Mutating an antibody Fv against bacterial glutaredoxin

A loop tryptophan, flanked by an aspartate and a proline, marked this site on bacterial glutaredoxin, with charged residues on the nearby helices. All structures and binding outcomes here were computed by a model, not measured.

Target: MTDDSQARIAQLVKENEVLLFMKGTPLFPQCGFSSKAISILDHLGVDYGTVDVLQDQGIRQGIKQFSDWPTIPQLYVKGEFVGGSDIMMEMYEAGELHTLFAKGAAA

Starting Fv: VH: EVQLVESGAEVKKPGSSVKVSCKASGYTFTDGAIHWVRQAPGQGLEWMGGIDVEFDITYYAQKFQGRVTITADESTSTAYMELSSLRSEDTAVYYCARGEEDYFFRLDVWGQGTTVTVSS VL: QSALTQPASVSGSLGQSVTISCTGTSSDVRLFGSFSWYQQHPGKAPNLMIYETTRASGVSNRFSGSKSGNTASLTISGLQAEDEADYYCSSRNRRGRIVFGGGTKLTVL

Modelled complex:
């Protein structure tokens, strides 16, 4: 693990209002959990960035340490870790994810 | 056949430490996680922590933070859990269990359990 | 205290059905899509029965899992004597840590 993975991740989440760390890309997700996360974001119509952790082993390892969360995907909103696909689905079903994005707009 | 085989029973005095081993076979050890779950006599299951073997990243239950150390040795396909500053309430059966990377929280294979008795 | 609440015991007669519930009790711990059910016979290690709504390999179709809101249910139909065991639900908290329910003792009458 390189010393710079934490700084790189911090910069990525700072530069992107909504950022999803995932396996694959939005057009070609490489696991069902990443596919589910993309589907939720697309349904809500949110502009989001993605990072394909399969293309960067330092990020793949580093993101698990950065969030203290053991799985991929990971959603970040305004630099804050929100959760993985199951948390995203629960928040989506409860209307909490929509509210989270709307609060950002109101700021 | 996927198997997890744990080390033998231990009798310990309060204030000492115990280290339980968990030898994995039948799968690629670095493809998943090893979790540790304990069960006091007549009580329920209690998750202690786990390790992502590929990246050597550990996750601990808050209750055990500072007393438990979970490690893995890839060369022997063996995980370890060490619990320090033992108390009588640490008397329990200690299980290791496997989680796969994409299913980290699905504990699909369990060791046979290691009985640790803490008494003076 | 477990953040997942299960009844301490349930009972059912041979050949009947029983349902065991599991409910999240705080905003930090909810039943997300990663819940599971474990069966434990006396003196034995737990055995994974259900992950979400999918039966683990080799588990009888008499066992089914479902979720509605913040409550998961394990239903066992056609009760047999061998089903007498302790049953644990599990999920995770919002910090990615596994939590177990307190367990339910099933008695087959």
């Amino acid at each position: 693990m390189t010393d710079d993975s934490q700084a790189r991740i911090a910069q990525l989440v700072k530069e992107n209002e909504v950022l999803l760390f995932m396996k694959g890309t939005p057009l070609f997700p490489q696991c069902g959990f990443s596919s589910k996360a993309i589907s939720i974001l697309d349904h809500l119509g949110v502009d989001y960035g993605t990072v394909d952790v399969l293309q960067d082993q330092g990020i793949r390892q580093g993101i698990k340490q950065f969030s203290d969360w053991p799985t991929i995907p990971q959603l970040y909103v305004k630099g804050e870790f929100v959760g993985g696909s199951d948390i995203m689905m629960e928040m989506y079903e409860a209307g909490e994810l929509h509210t989270l994005f709307a609060k950002g707009a109101a700021a | 056949e996927v198997q997890l085989v744990e080390s033998g029973a231990e009798v310990k005095k309060p204030g000492s430490s115990v280290k339980v081993s968990c030898k994995a076979s039948g799968y690629t050890f670095t493809d998943g996680a090893i979790h540790w779950v304990r069960q006091a006599p007549g009580q329920g299951l209690e998750w202690m922590g786990g390790i992502d073997v590929e990246f050597d990243i550990t996750y601990y239950a808050q209750k055990f933070q500072g007393r438990v150390t979970i490690t893995a040795d890839e060369s022997t396909s063996t995980a370890y859990m060490e619990l320090s500053s033992l108390r009588s309430e640490d008397t329990a059966v200690y299980y290791c269990a496997r989680g796969e990377e994409d299913y980290f929280f699905r504990l699909d294979v369990w060791g046979q359990g290691t009985t640790v008795t803490v008494s003076s | 205290q477990s953040a997942l609440t299960q009844p301490a015991s349930v009972s059912g007669s041979l050949g009947q059905s029983v349902t065991i519930s599991c409910t999240g009790t705080s905003s930090d711990v909810r039943l997300f899509g990663s819940f599971s059910w474990y069966q434990q016979h006396p003196g034995k290690a737990p055995n994974l029965m259900i992950y979400e709504t999918t039966r683990a390999s080799g588990v009888s179709n008499r066992f089914s899992g479902s979720k509605s809101g913040n409550t998961a249910s394990l239903t066992i139909s056609g009760l047999q004597a061998e089903d007498e065991a302790d049953y644990y639900c599990s999920s995770r908290n919002r910090r990615g840590r596994i939590v177990f329910g307190g367990g339910t003792k099933l008695t087959v009458l």

Numbering ran sequentially along each chain. At the start, heavy Tyr59, Phe104 and Phe105 lay against the target loop from Asp68 to Thr71, which included Trp69. Heavy-chain carboxylates paired with target Lys23, Arg60 and Lys64, and light-chain arginines with target Asp68, Asp86 and Glu90.

Trial 1, heavy Y59D and F104W with light R97K, was predicted to bind far worse. The variant could not be placed reliably. Heavy Tyr59 had covered target Asp68, Trp69 and Pro70, heavy Phe104 had met Pro70 and Thr71, and light Arg97 had held Asp68. A new carboxylate near target Asp68 may have been repelled, but every mutation disturbed the same loop.

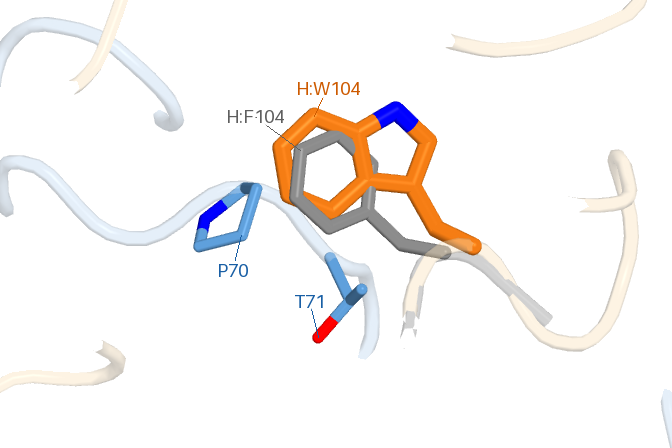
Heavy F104W overlaid on the earlier pose, with the old side chain gray, the new one orange, and target Pro70 and Thr71 blue. The close-ups each come from a single predicted structure, whose polar contacts are dashed; the discussion ignores those that don't recur across predictions.

In trial 2, heavy E54Y with light R95M and G96Y, the modelled interface deteriorated. Light Tyr96 gained packing against target Trp69 and Pro70, but heavy Tyr54 and light Met95 found no lasting partner. Salt bridges from heavy Glu54 to target Arg60 and light Arg30 to target Glu90 disappeared, perhaps outweighing the added packing.

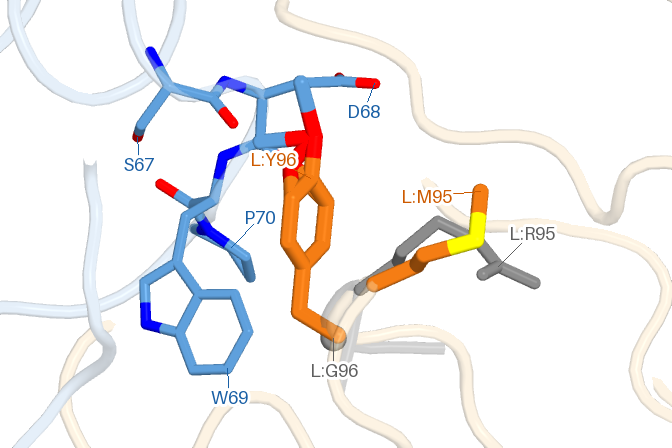
Light G96Y and R95M beside target Asp68, Trp69 and Pro70.

Trial 3 combined heavy D52Y and Y59V with light G96L and was predicted to destabilize the complex greatly. No dependable pose emerged. Tyrosine could not reproduce the salt bridge from heavy Asp52 to target Lys64, and valine was probably too short to replace the heavy Tyr59 ring.

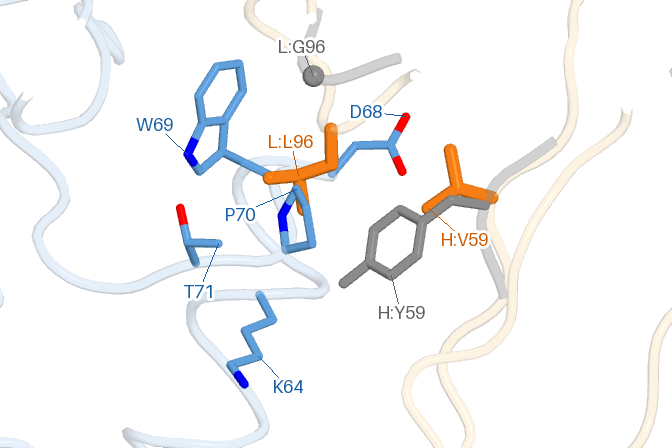
Light G96L and heavy Y59V overlaid on the earlier pose near target Trp69 and Pro70.

Light F32V, R92S and R97K, in trial 4, made binding less likely, by the model. Light Arg92 had lain against target Trp69 and paired with Asp86, whereas serine only grazed Trp69. Light residue 32 shifted from target Glu90 to Ile87. Light Lys97 kept the salt bridge to target Asp68 but lost the backbone hydrogen bond, suggesting that charge supplied only part of arginine's role.

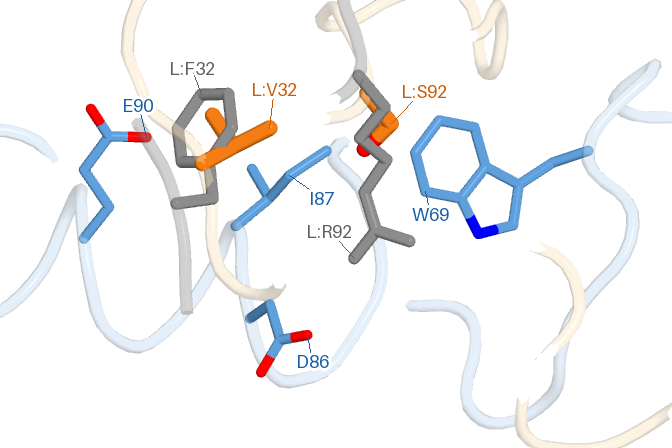
Light F32V and R92S with target Trp69, Asp86, Ile87 and Glu90.

Trial 5 paired heavy Y59I with light R95F and was predicted to be very harmful. The new contacts could not be determined. Light Arg95 had only brushed the target loop, so losing the broad heavy Tyr59 ring seemed the likelier cause, though neither mutation was isolated.

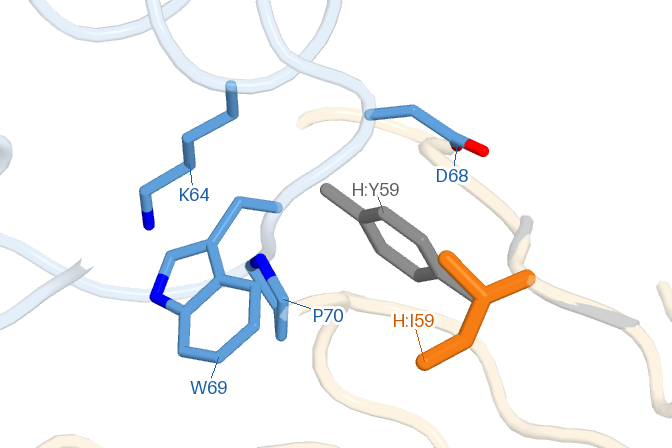
Heavy Y59I overlaid on the earlier pose beside target Asp68, Trp69 and Pro70.

Light R97H alone, trial 6, was predicted to bind worse. Arginine had engaged both the carboxylate and the backbone of target Asp68, which histidine scarcely reached. A shorter, mostly neutral side chain apparently suited this acidic spot poorly.

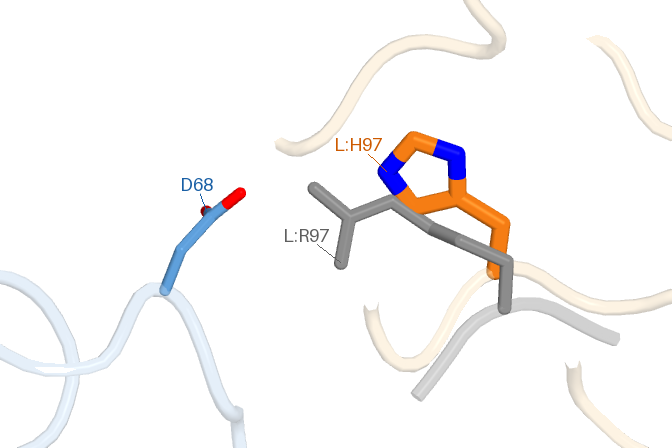
Light R97H beside target Asp68.

With heavy F55T and D102Q in trial 7, the modelled interface deteriorated. Heavy Thr55 still touched target Gln61 but lost the ring's packing against Arg60. Heavy Gln102 stayed against target Phe33 without the salt bridge to Lys23. Either loss could have mattered.

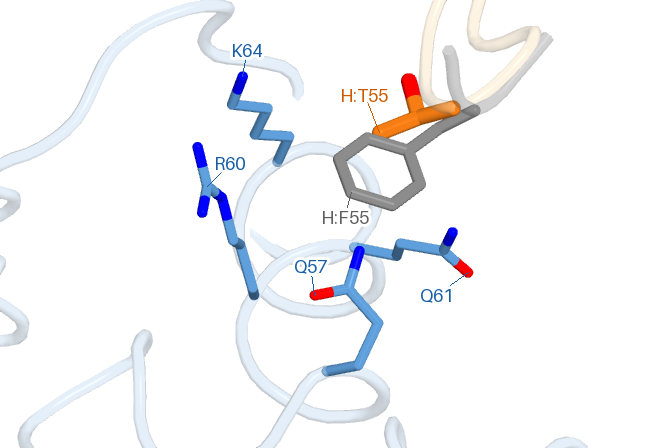
Heavy F55T near target Arg60 and Gln61.

Trial 8, heavy Y59N and Y103M with light N93Y, was far less likely to bind, by the model. Its placement was uncertain. Heavy Tyr103 had rested on target Phe33, and light Asn93 had skimmed Trp69. Loss of heavy Tyr59 again accompanied a large decline, consistent with the loop favoring an aromatic cover.

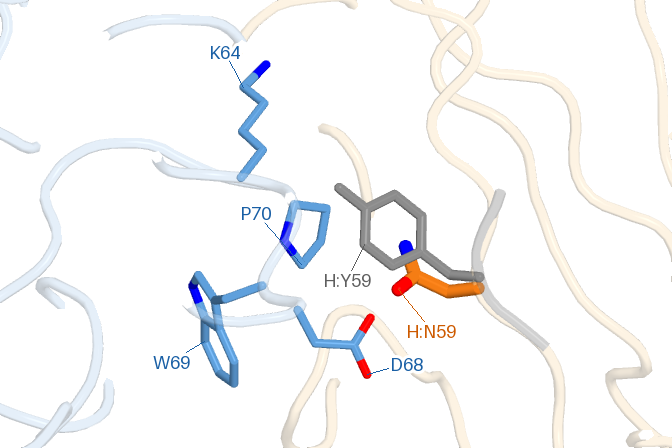
Heavy Y59N overlaid on the earlier pose near target Asp68, Trp69 and Pro70.

Trial 9 introduced heavy F55K with light F32I and R94K and was predicted to bind much worse. No trustworthy pose was found. Heavy Phe55 had leaned on target Arg60 and Gln61, where lysine might meet repulsion, although the light mutations near target Glu90 and Met91 may also have contributed.

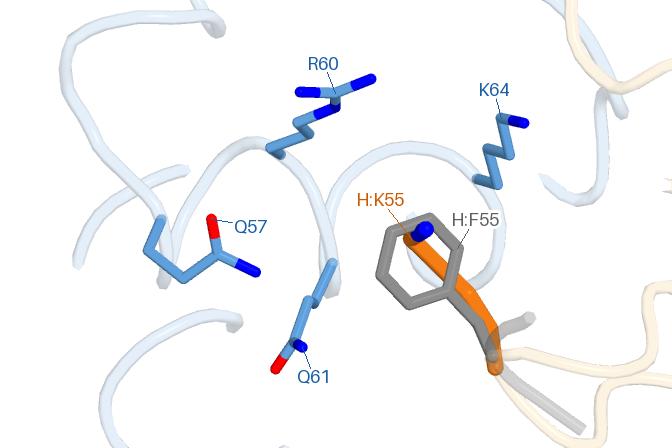
Heavy F55K with target Arg60, Gln61 and Lys64.

Heavy D52Q and E101Y, trial 10, were predicted to destabilize the complex severely. The model could not settle on an arrangement. Heavy Asp52 had paired with target Lys64, and heavy Glu101 with Lys23, Arg60 and Lys64, so neutral replacements probably left this basic patch poorly compensated.

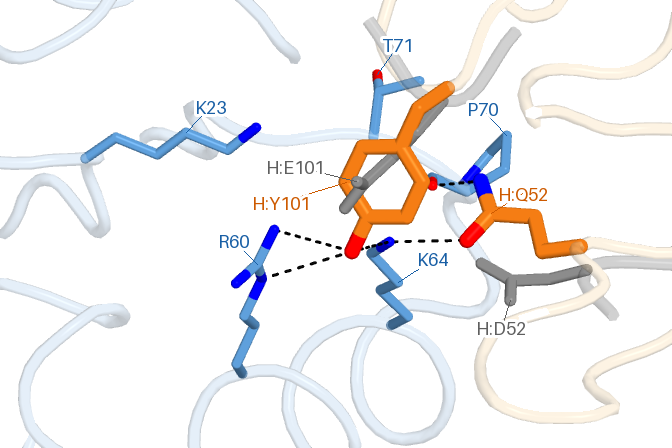
Heavy E101Y and D52Q with target Lys23, Arg60 and Lys64.

Trial 11, light R95N, was predicted to be harmless but no real gain, leaving the starting design as the running best. Both side chains only grazed target Asp68 and Trp69. The salt bridge from light Arg30 to target Glu90 vanished at little apparent cost.

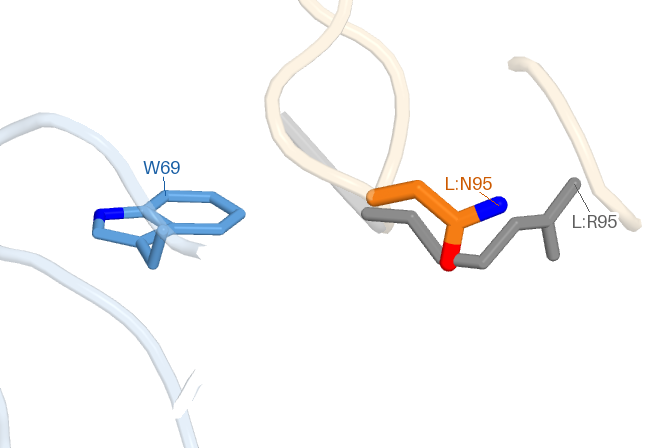
Light R95N beside target Trp69.

Trial 12, light L31R, was predicted to bind better and became the running best. Leucine had brushed target Glu90, while arginine made no persistent contact, and light Arg30 and Phe32 both let go of Glu90. Extra positive charge near an acidic helix might have helped, but the contacts did not explain the gain.

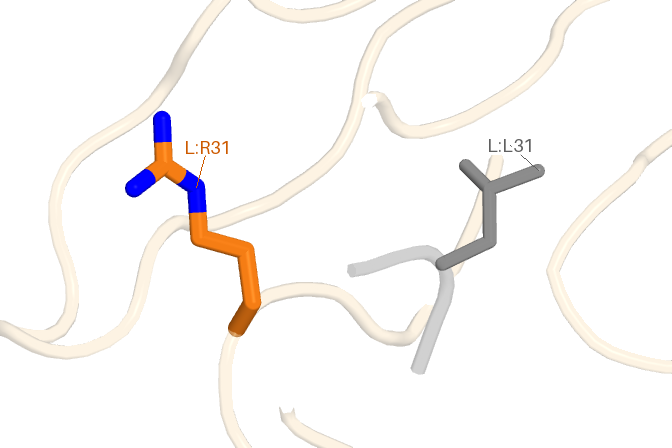
Light L31R, with the old binder overlaid on the new pose.

In trial 13, heavy A33F, V53A and Y103N, the modelled interface improved, and all three were carried forward. Heavy Phe33 reached target Pro70, where alanine had made no stable contact. Heavy Ala53 stayed off the target, and heavy Asn103 remained against target Phe33. Light Arg92 added packing on target Asp86, while heavy Glu101 lost target Lys64 and heavy Phe105 lost target Thr71. Aromatic rings pack well against proline, a plausible but unisolated source of the gain.

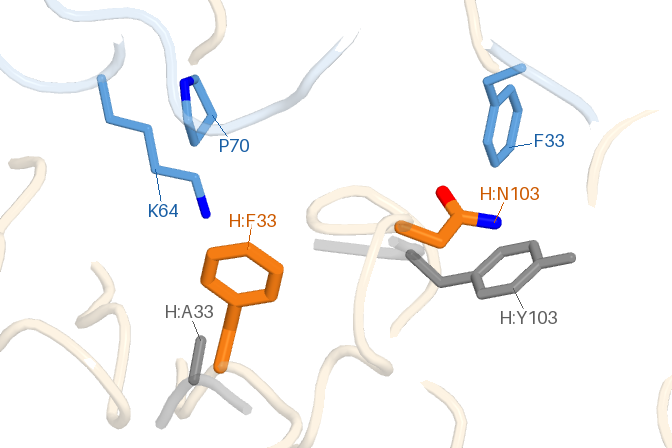
Heavy Y103N and A33F with target Phe33, Lys64 and Pro70.

Trial 14, heavy F55L with light R92S and R97H, was predicted to bind far worse than the running best. It yielded no reliable structure. The light arginines had anchored target Asp86 and Asp68, and removing both probably compounded the losses seen in trials 4 and 6. The share of heavy Leu55 was unknown.

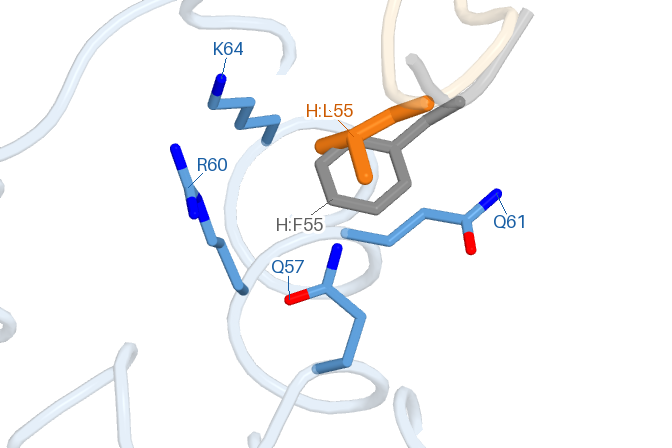
Heavy F55L near target Arg60 and Gln61.

Heavy F55Y and F104E with light S34V, trial 15, were predicted to be strongly harmful. Heavy Tyr55 kept its packing and added a hydrogen bond to target Gln57, but heavy Glu104 touched target Thr71 instead of Pro70. Light Val34 put a nonpolar group against target Asp86, where serine had hydrogen-bonded. Salt bridges from heavy Glu54 to target Arg60 and light Lys67 to target Glu90 also broke. These losses likely overwhelmed the new bond.

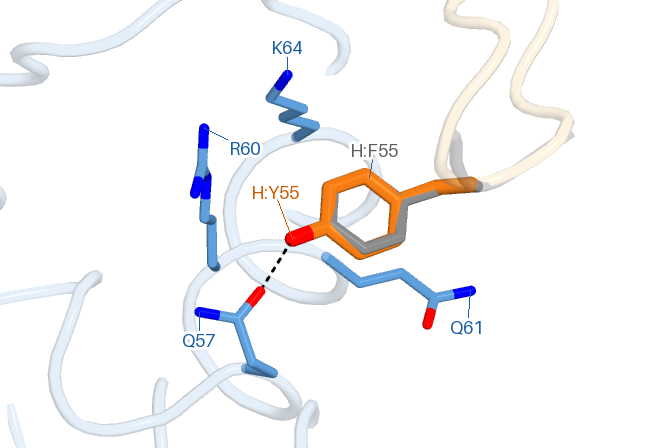
Heavy F55Y with target Gln57, Arg60 and Gln61.

Trial 16, heavy G99S with light R95N, was predicted to stabilize the complex, and both were kept. Heavy residue 99 made no lasting target contact before or after. Light Arg95 had by now formed a salt bridge with target Asp68, which asparagine gave up, so the contacts did not explain the improvement. Serine might have stiffened the heavy CDR3 loop, but R95N had been tested alone only in a different background.

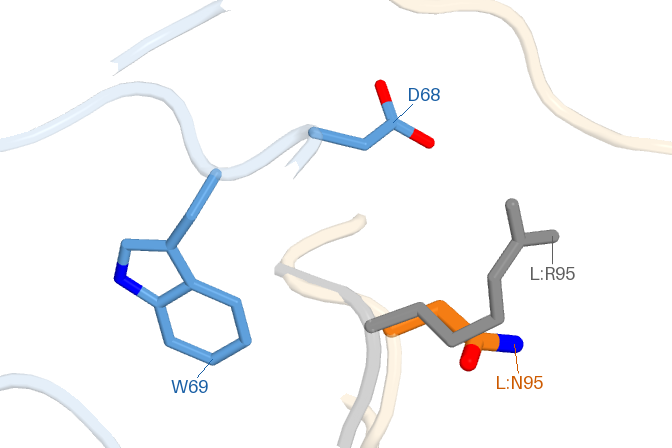
Light R95N beside target Asp68 and Trp69.

The overall best carried heavy A33F, V53A, G99S and Y103N with light L31R and R95N. It was predicted to bind far better than the start, with a confidently modelled interface.

Final Fv: VH: EVQLVESGAEVKKPGSSVKVSCKASGYTFTDGFIHWVRQAPGQGLEWMGGIDAEFDITYYAQKFQGRVTITADESTSTAYMELSSLRSEDTAVYYCARSEEDNFFRLDVWGQGTTVTVSS VL: QSALTQPASVSGSLGQSVTISCTGTSSDVRRFGSFSWYQQHPGKAPNLMIYETTRASGVSNRFSGSKSGNTASLTISGLQAEDEADYYCSSRNRNGRIVFGGGTKLTVL

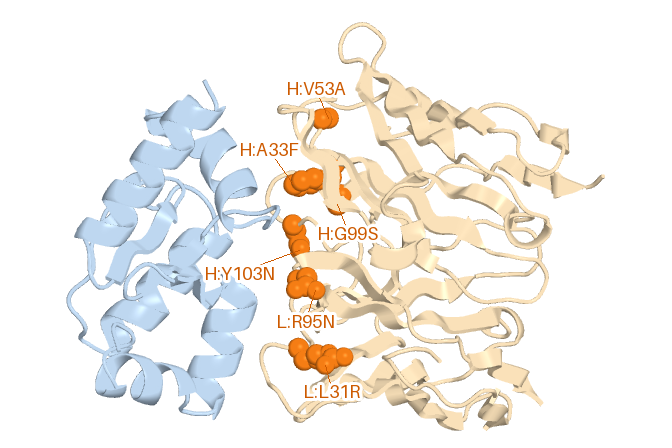
The final complex, with the target pale blue, the binder pale orange and the mutated side chains as orange spheres.

The predictions favored aromatic cover for the target's central loop: heavy Tyr59 over Trp69 and Pro70, with heavy Phe33 and Phe104 also against Pro70. The target's basic patch was best met by carboxylates, with heavy Asp52 at Lys64, heavy Glu54 and Glu101 at Arg60, and heavy Glu101 and Asp102 at Lys23, while heavy Phe55 lay along Arg60 and Gln61. The target's acids suited cations and hydrogen-bond donors: light Arg97 at Asp68, light Arg92 and Ser34 at Asp86, and light Lys67 at Glu90. Light Val29 and Arg30 added packing around target Met91.

The model disfavored variants that removed the heavy Tyr59 ring, neutralized those heavy carboxylates or shortened light Arg92 or Arg97, although among these only Arg97 was changed alone. Predicted gains came from designs that kept this core and altered positions around it.